Engineer: The target is a DUF2203 family protein from Chloroflexota: MMESDQFTLDEANALVPWLAETFRKLELVRQEYVTLQERISDLAKRSGSDDETAQLAASAELLARQIEEAVEDILDRGIIVRDVAIGLVDFPSQREGREVYLCWIGGEERIDFWHETNRGFSHRERL

The starting minibinder is: MNILFIRLYRDVRRIRRRLRRNLKATIKAALRIAFLLAFLFGDPDLAYYAAPLQAAIDNDDGDDEEKIEALERLFEYLEEYLERRI

Analyst: All structures and changes in binding discussed here are predictions, not measurements.

Engineer: True or false: mutating the binder with L36H/F39L would boost its affinity.

Analyst: False; predicted affinity falls sharply. Originally, L36 rests against target A64, I67 and E68, while F39 nestles among target L26, R30, I67, V84 and A85. The variant has no reliable pose, but a polar histidine and the missing phenyl ring may suit this largely hydrophobic surface poorly.

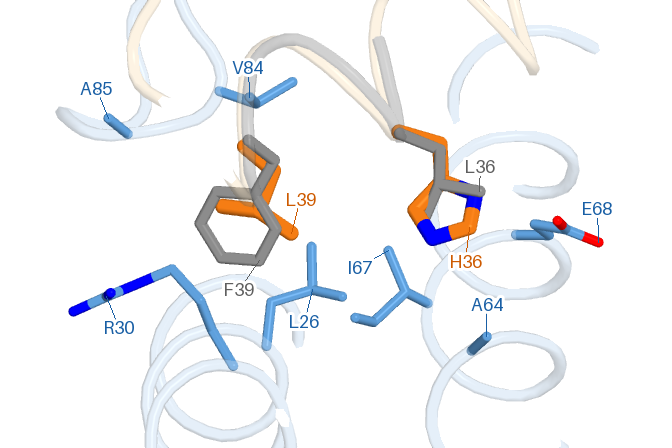
Binder L36H/F39L is shown near target L26, I67 and V84, with old side chains gray, new ones orange and target residues blue. The close-ups each come from a single predicted structure, whose polar contacts are dashed; a bond that most other predictions lack is treated as absent in the text.

Engineer: Does the binder attach better after L36M/D60F?

Analyst: No, it is predicted to attach less well. M36 keeps target I67 and E68 but loses A64, which binder L4 picks up. Loop position 60 makes no lasting contact either way, so the cause is unclear.

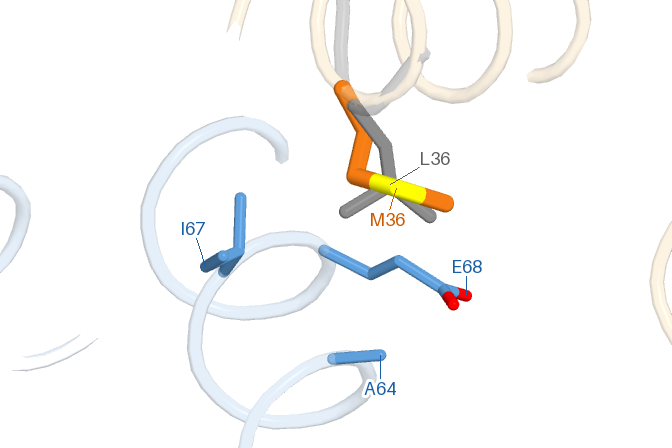
Binder L36M is shown with target A64, I67 and E68.

Engineer: Does F35L/L40F make it stick better?

Analyst: No, modelled binding worsens. In the binder's second helix, L35 retains target V81 and V84 but loses V71, while F40 adds target A64 to Y33 and I67. Binder K28 also loses its salt bridge to target D76, suggesting the helix sits differently.

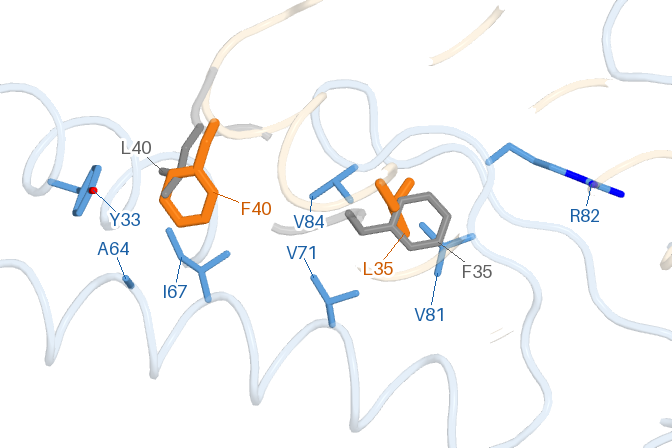
Binder F35L/L40F is shown with target Y33, I67, V71 and V81.

Engineer: Is F35L/L71A/L82P harmful or helpful to the complex?

Analyst: Very harmful, by prediction. L35 again loses target V71. Binder positions 71 and 82 have no stable target contacts, but a smaller side chain and a helix-breaking proline could destabilize the fourth helix, where both sit.

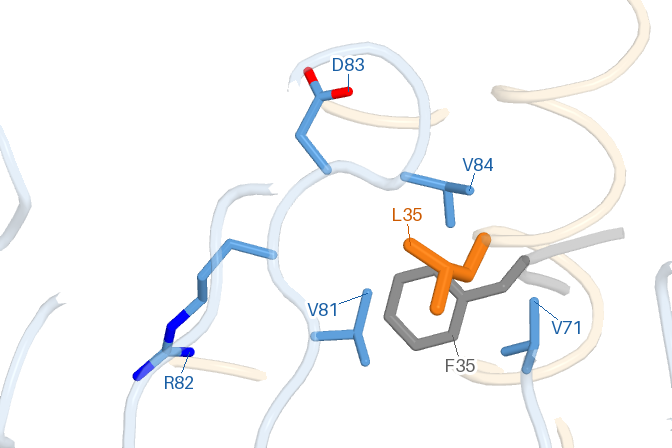
Binder F35L is shown with target V71, V81 and V84.

Engineer: Would R32W/F39I/D60N outcompete the starting design?

Analyst: No, it is expected to lose badly. It removes R32's salt bridge to target E68 and replaces the well-surrounded F39 ring; binder D60 has no steady contact to lose. Without a dependable pose, I can only suspect poorer packing.

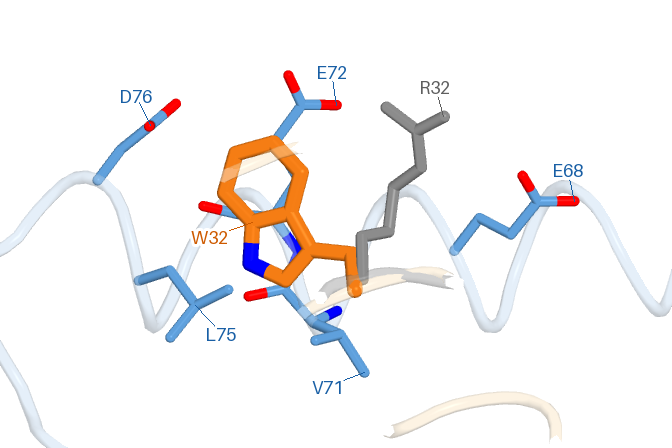
Binder R32W is overlaid on the starting pose near target E68, V71 and E72.

Engineer: True or false: R7E/F35E would raise affinity.

Analyst: False; computed affinity drops steeply. R7, in the first helix, normally forms salt bridges with target E61 and E68, and F35 covers target V71, V81 and V84. The variant's placement is uncertain, but glutamate would plausibly be repelled at the first site and costly to bury at the second.

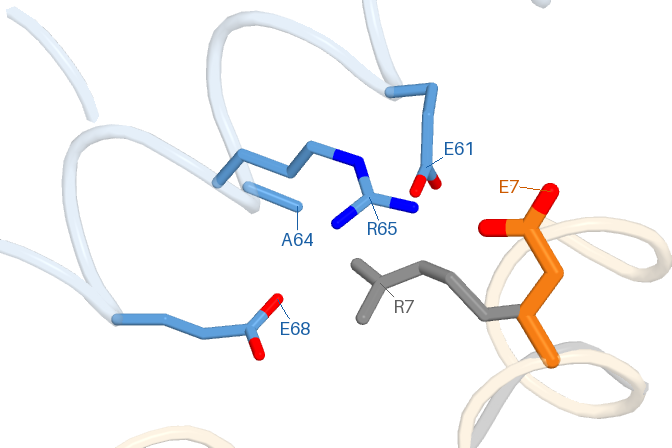
Binder R7E is overlaid on the starting pose near target E61, R65 and E68.

Engineer: After R32V/L36V, does the binder attach better?

Analyst: Yes, it is predicted to attach better, and this becomes the working design. V32 gives up the salt bridge but lies against target E68 and E72. V36 keeps target I67 and E68, leaving A64. Binder L4 now reaches target Y33 and A64, and binder L40 reaches target R30. Together, the smaller side chains may let the helices settle closer.

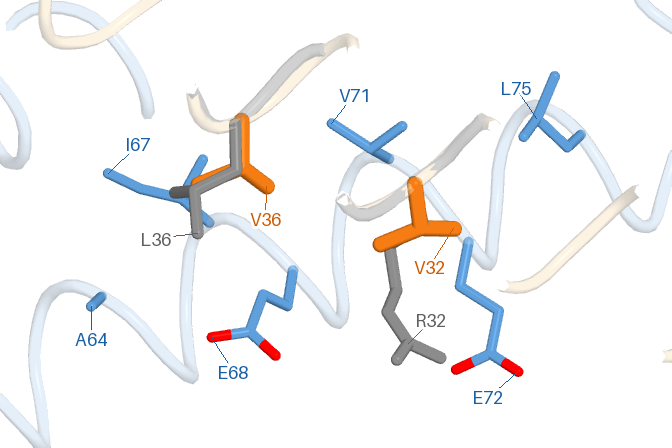
Binder R32V/L36V is shown with target I67, E68 and E72.

Engineer: Does adding K28L/Q54W make it stick better?

Analyst: No, predicted binding is much worse, with no trustworthy pose. In the working design, K28 touches target L75 and pairs with D76, while Q54 touches target I80 and hydrogen-bonds to the V81 backbone. Losing those polar links could explain it.

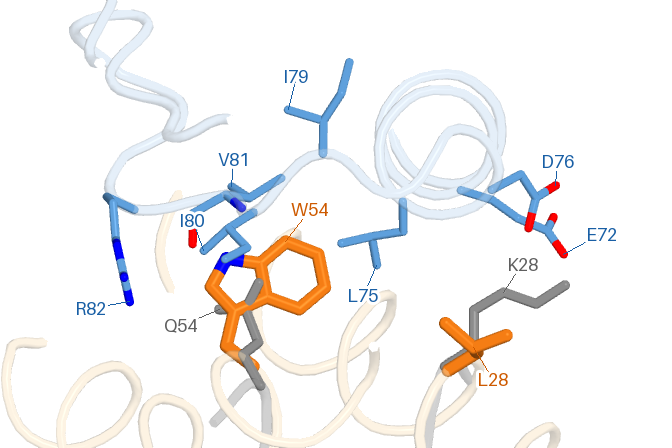
Binder K28L/Q54W is overlaid on the earlier pose near target L75, D76, I80 and V81.

Engineer: Does L4I/V32P/F39Y help or harm the complex?

Analyst: It harms it in the model. I4 adds target E61, P32 shifts onto target V71, E72 and L75, and Y39 keeps its packing while hydrogen-bonding to target L26 and E27. These gains may not repay a proline within a helix or a buried hydroxyl.

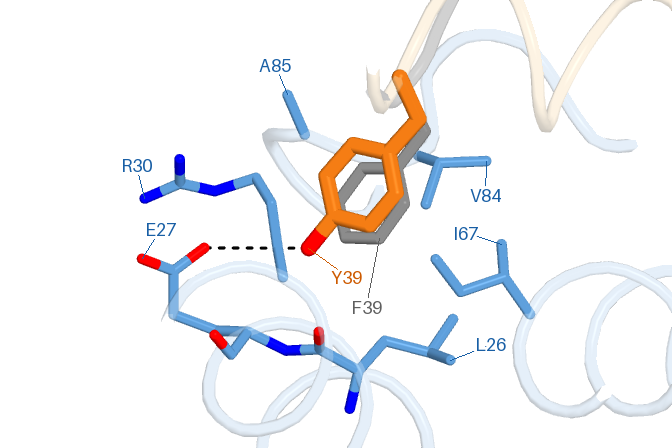
Binder F39Y is shown with target L26, E27 and R30.

Engineer: Would R7W/F41Y/Q54W outcompete the working design?

Analyst: No, it is predicted to lose by far. W7 leans on target R65 and E68 without arginine's salt bridges. W54 spreads over target L75, I80 and V81 but loses the backbone hydrogen bond. Y41 gains one to target Y33, apparently too little compensation.

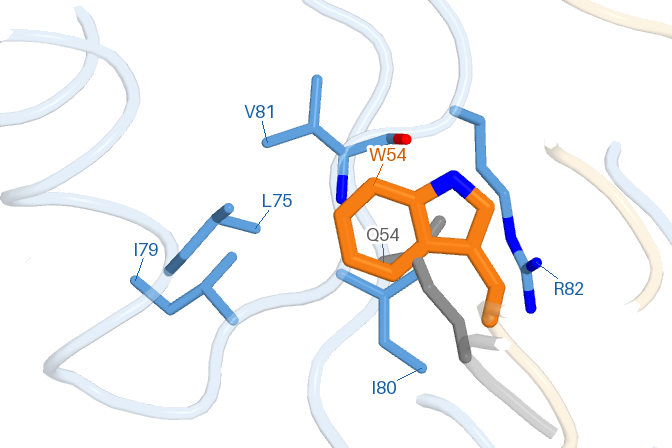
Binder Q54W is shown with target L75, I80 and V81.

Engineer: True or false: L8V/F39M/L40F would boost affinity.

Analyst: False; expected affinity is far lower. M39 loses target I67 and A85, F40 reaches only leucine's existing partners, and V8 loses a glancing contact with target E68. Flexible methionine probably fills the pocket less fully than a ring, though no mutation is isolated here.

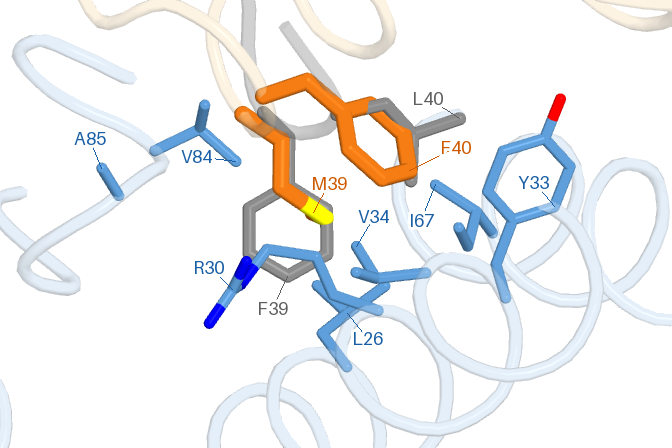
Binder F39M/L40F is shown with target R30, Y33, I67 and A85.

Engineer: Does it attach better with L4V/K28R/L40W?

Analyst: No, modelled attachment is much weaker. V4 leaves target Y33 for A60 and E61, and W40 trades target R30 for A64. R28 preserves the salt bridge to target D76 and hydrogen-bonds to the L75 backbone, so disturbed packing around the bulky tryptophan seems a likelier cause.

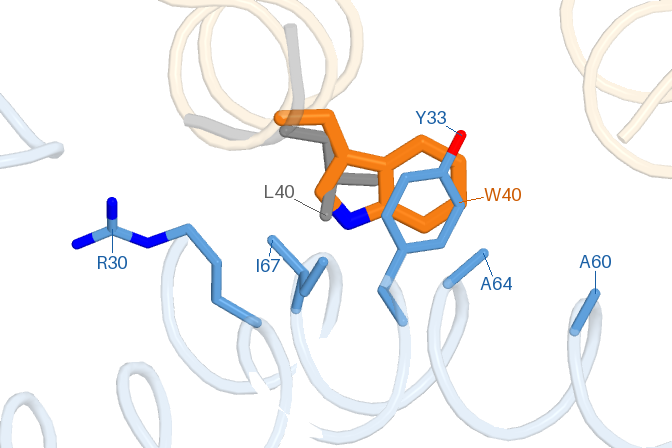
Binder L40W is shown with target R30, Y33, A64 and I67.

Engineer: Does K28Y/F39Y/F41R improve its grip?

Analyst: No, computed binding is far worse. Y28 only grazes target L75 and D76, without the salt bridge, and R41 loses the ring packing against target Y33. Y39 again hydrogen-bonds to the target backbone at L26 and E27, but the losses seem to dominate.

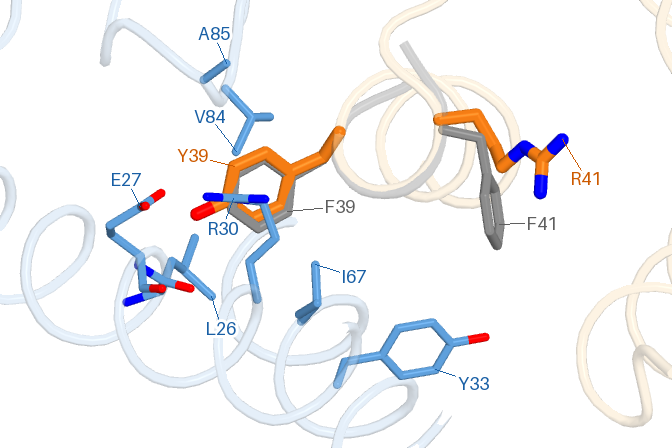
Binder F39Y/F41R is shown with target L26, E27 and Y33.

Engineer: Is I3A/R7K harmful or helpful?

Analyst: Harmful, the prediction says. A3 loses a light touch on target A57 and E61. K7 still pairs with target E68 but no longer engages E61 or R65. Arginine's broader charged group may span both glutamates better than lysine.

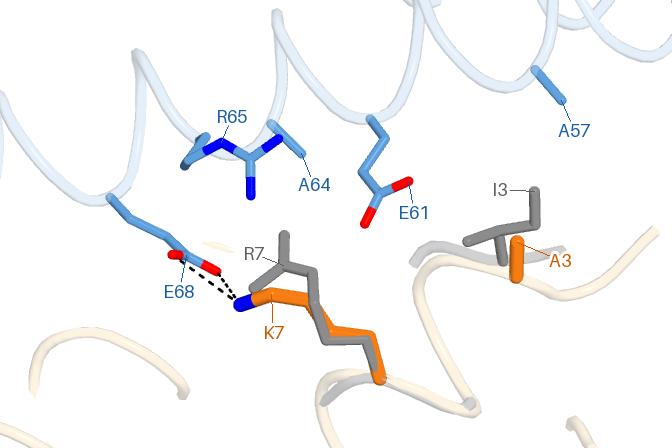
Binder I3A/R7K is shown with target A57, E61, R65 and E68.

Engineer: Would L4M/F35L/D60G beat the working design to the target?

Analyst: Plausibly not; they look evenly matched in the model, so the working design stays. M4 loses target Y33, keeps A64 and makes a backbone hydrogen bond to E61. L35 touches target V71 here, as well as V81 and V84, while G60 makes no steady contact. Binder D58 gains a salt bridge to target R82 and packing against Y101, so gains and losses may cancel.

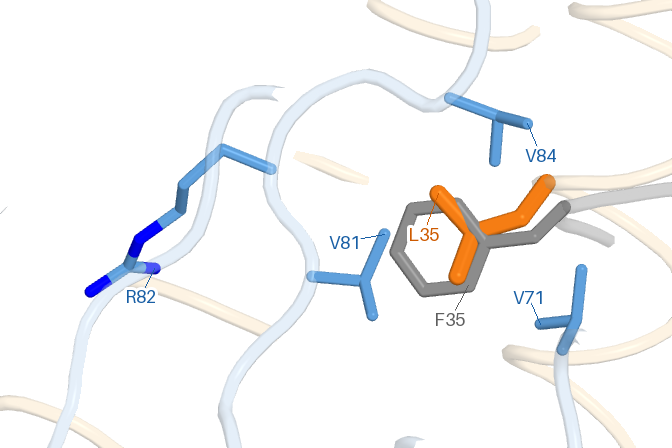
Binder F35L is shown with target V71, V81 and V84.

Engineer: True or false: L4M/P52Q/E69Q would increase affinity.

Analyst: True, predicted affinity rises, making this the working design. M4 keeps target A64 but not Y33, binder I3 gains packing against target E61, and binder D58 again engages target R82 and Y101. Neither new glutamine holds a target contact. Removing proline may steady the third helix, but the three mutations' contributions cannot be separated.

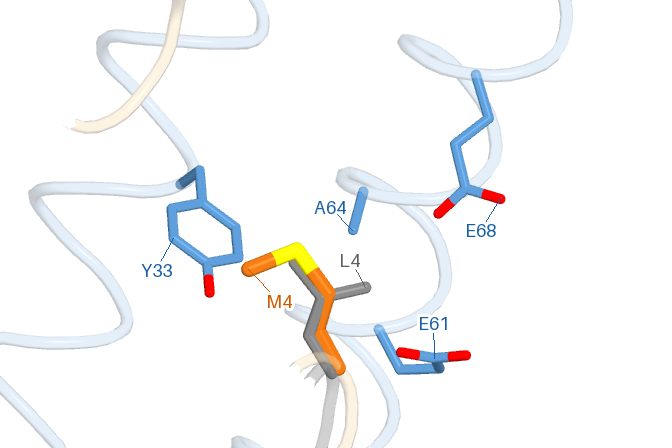
Binder L4M is shown with target Y33, E61 and A64.

Engineer: Does that design attach better after I3W/Q54F?

Analyst: No, it is expected to attach far less well, and no convincing pose emerges. Tryptophan may crowd I3's place against target A57 and E61, and phenylalanine cannot supply Q54's hydrogen bond to the target V81 backbone.

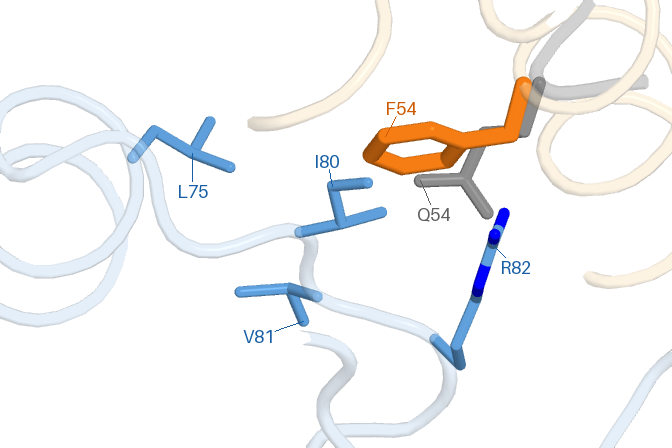
Binder Q54F is overlaid on the earlier pose near target I80, V81 and R82.

Engineer: Does N2D/M4Y make it stick better?

Analyst: No, predicted binding worsens. D2 loses asparagine's hydrogen bond to target Y33. Y4 keeps target A64, hydrogen-bonds to E68 and lies against E61, while binder I3 loses its packing there. The new contacts may not make up for the old.

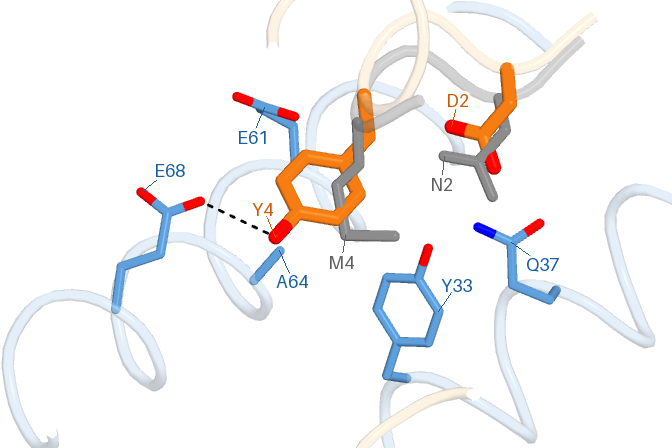
Binder N2D/M4Y is shown with target Y33, E61, A64 and E68.

Engineer: Which design is best overall?

Analyst: The one carrying L4M/R32V/L36V/P52Q/E69Q, which has a confidently modelled interface and is predicted to bind better than the start: MNIMFIRLYRDVRRIRRRLRRNLKATIKAALVIAFVLAFLFGDPDLAYYAAQLQAAIDNDDGDDEEKIQALERLFEYLEEYLERRI

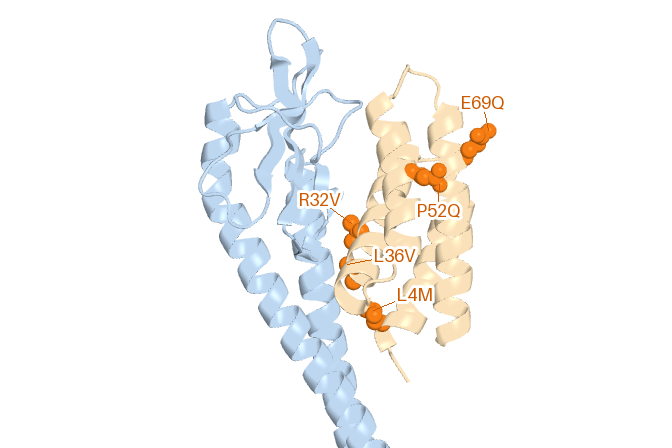
The final complex is shown with the target pale blue, the binder pale orange and side chains that differ from the start as orange spheres.

Engineer: What does this target want from a binder?

Analyst: The predictions favor a hydrophobic second helix: F39 among target L26, R30, I67, V84 and A85; F35 over target V71, V81 and V84, where leucine is tolerated in one combination; and L40 and F41 against target Y33. Compact valines at binder 32 and 36 work as a pair beside target E68. On the first helix, I3 and M4 add packing along target A57, E61 and A64.

Around that core, they favor specific polar partners: binder R7 with target E61 and E68, binder K28 with target E72 and D76, binder D58 with target R82 and Y101, binder N2 with target Y33, and binder Q54 with the target V81 backbone.

Because the mutations come in groups, lessons about single positions are inferences. Still, the predictions argue against replacing F39, enlarging L40, putting aromatics at binder 54, sacrificing the salt bridges of R7 or K28, placing charge on the hydrophobic face, or introducing prolines into helices.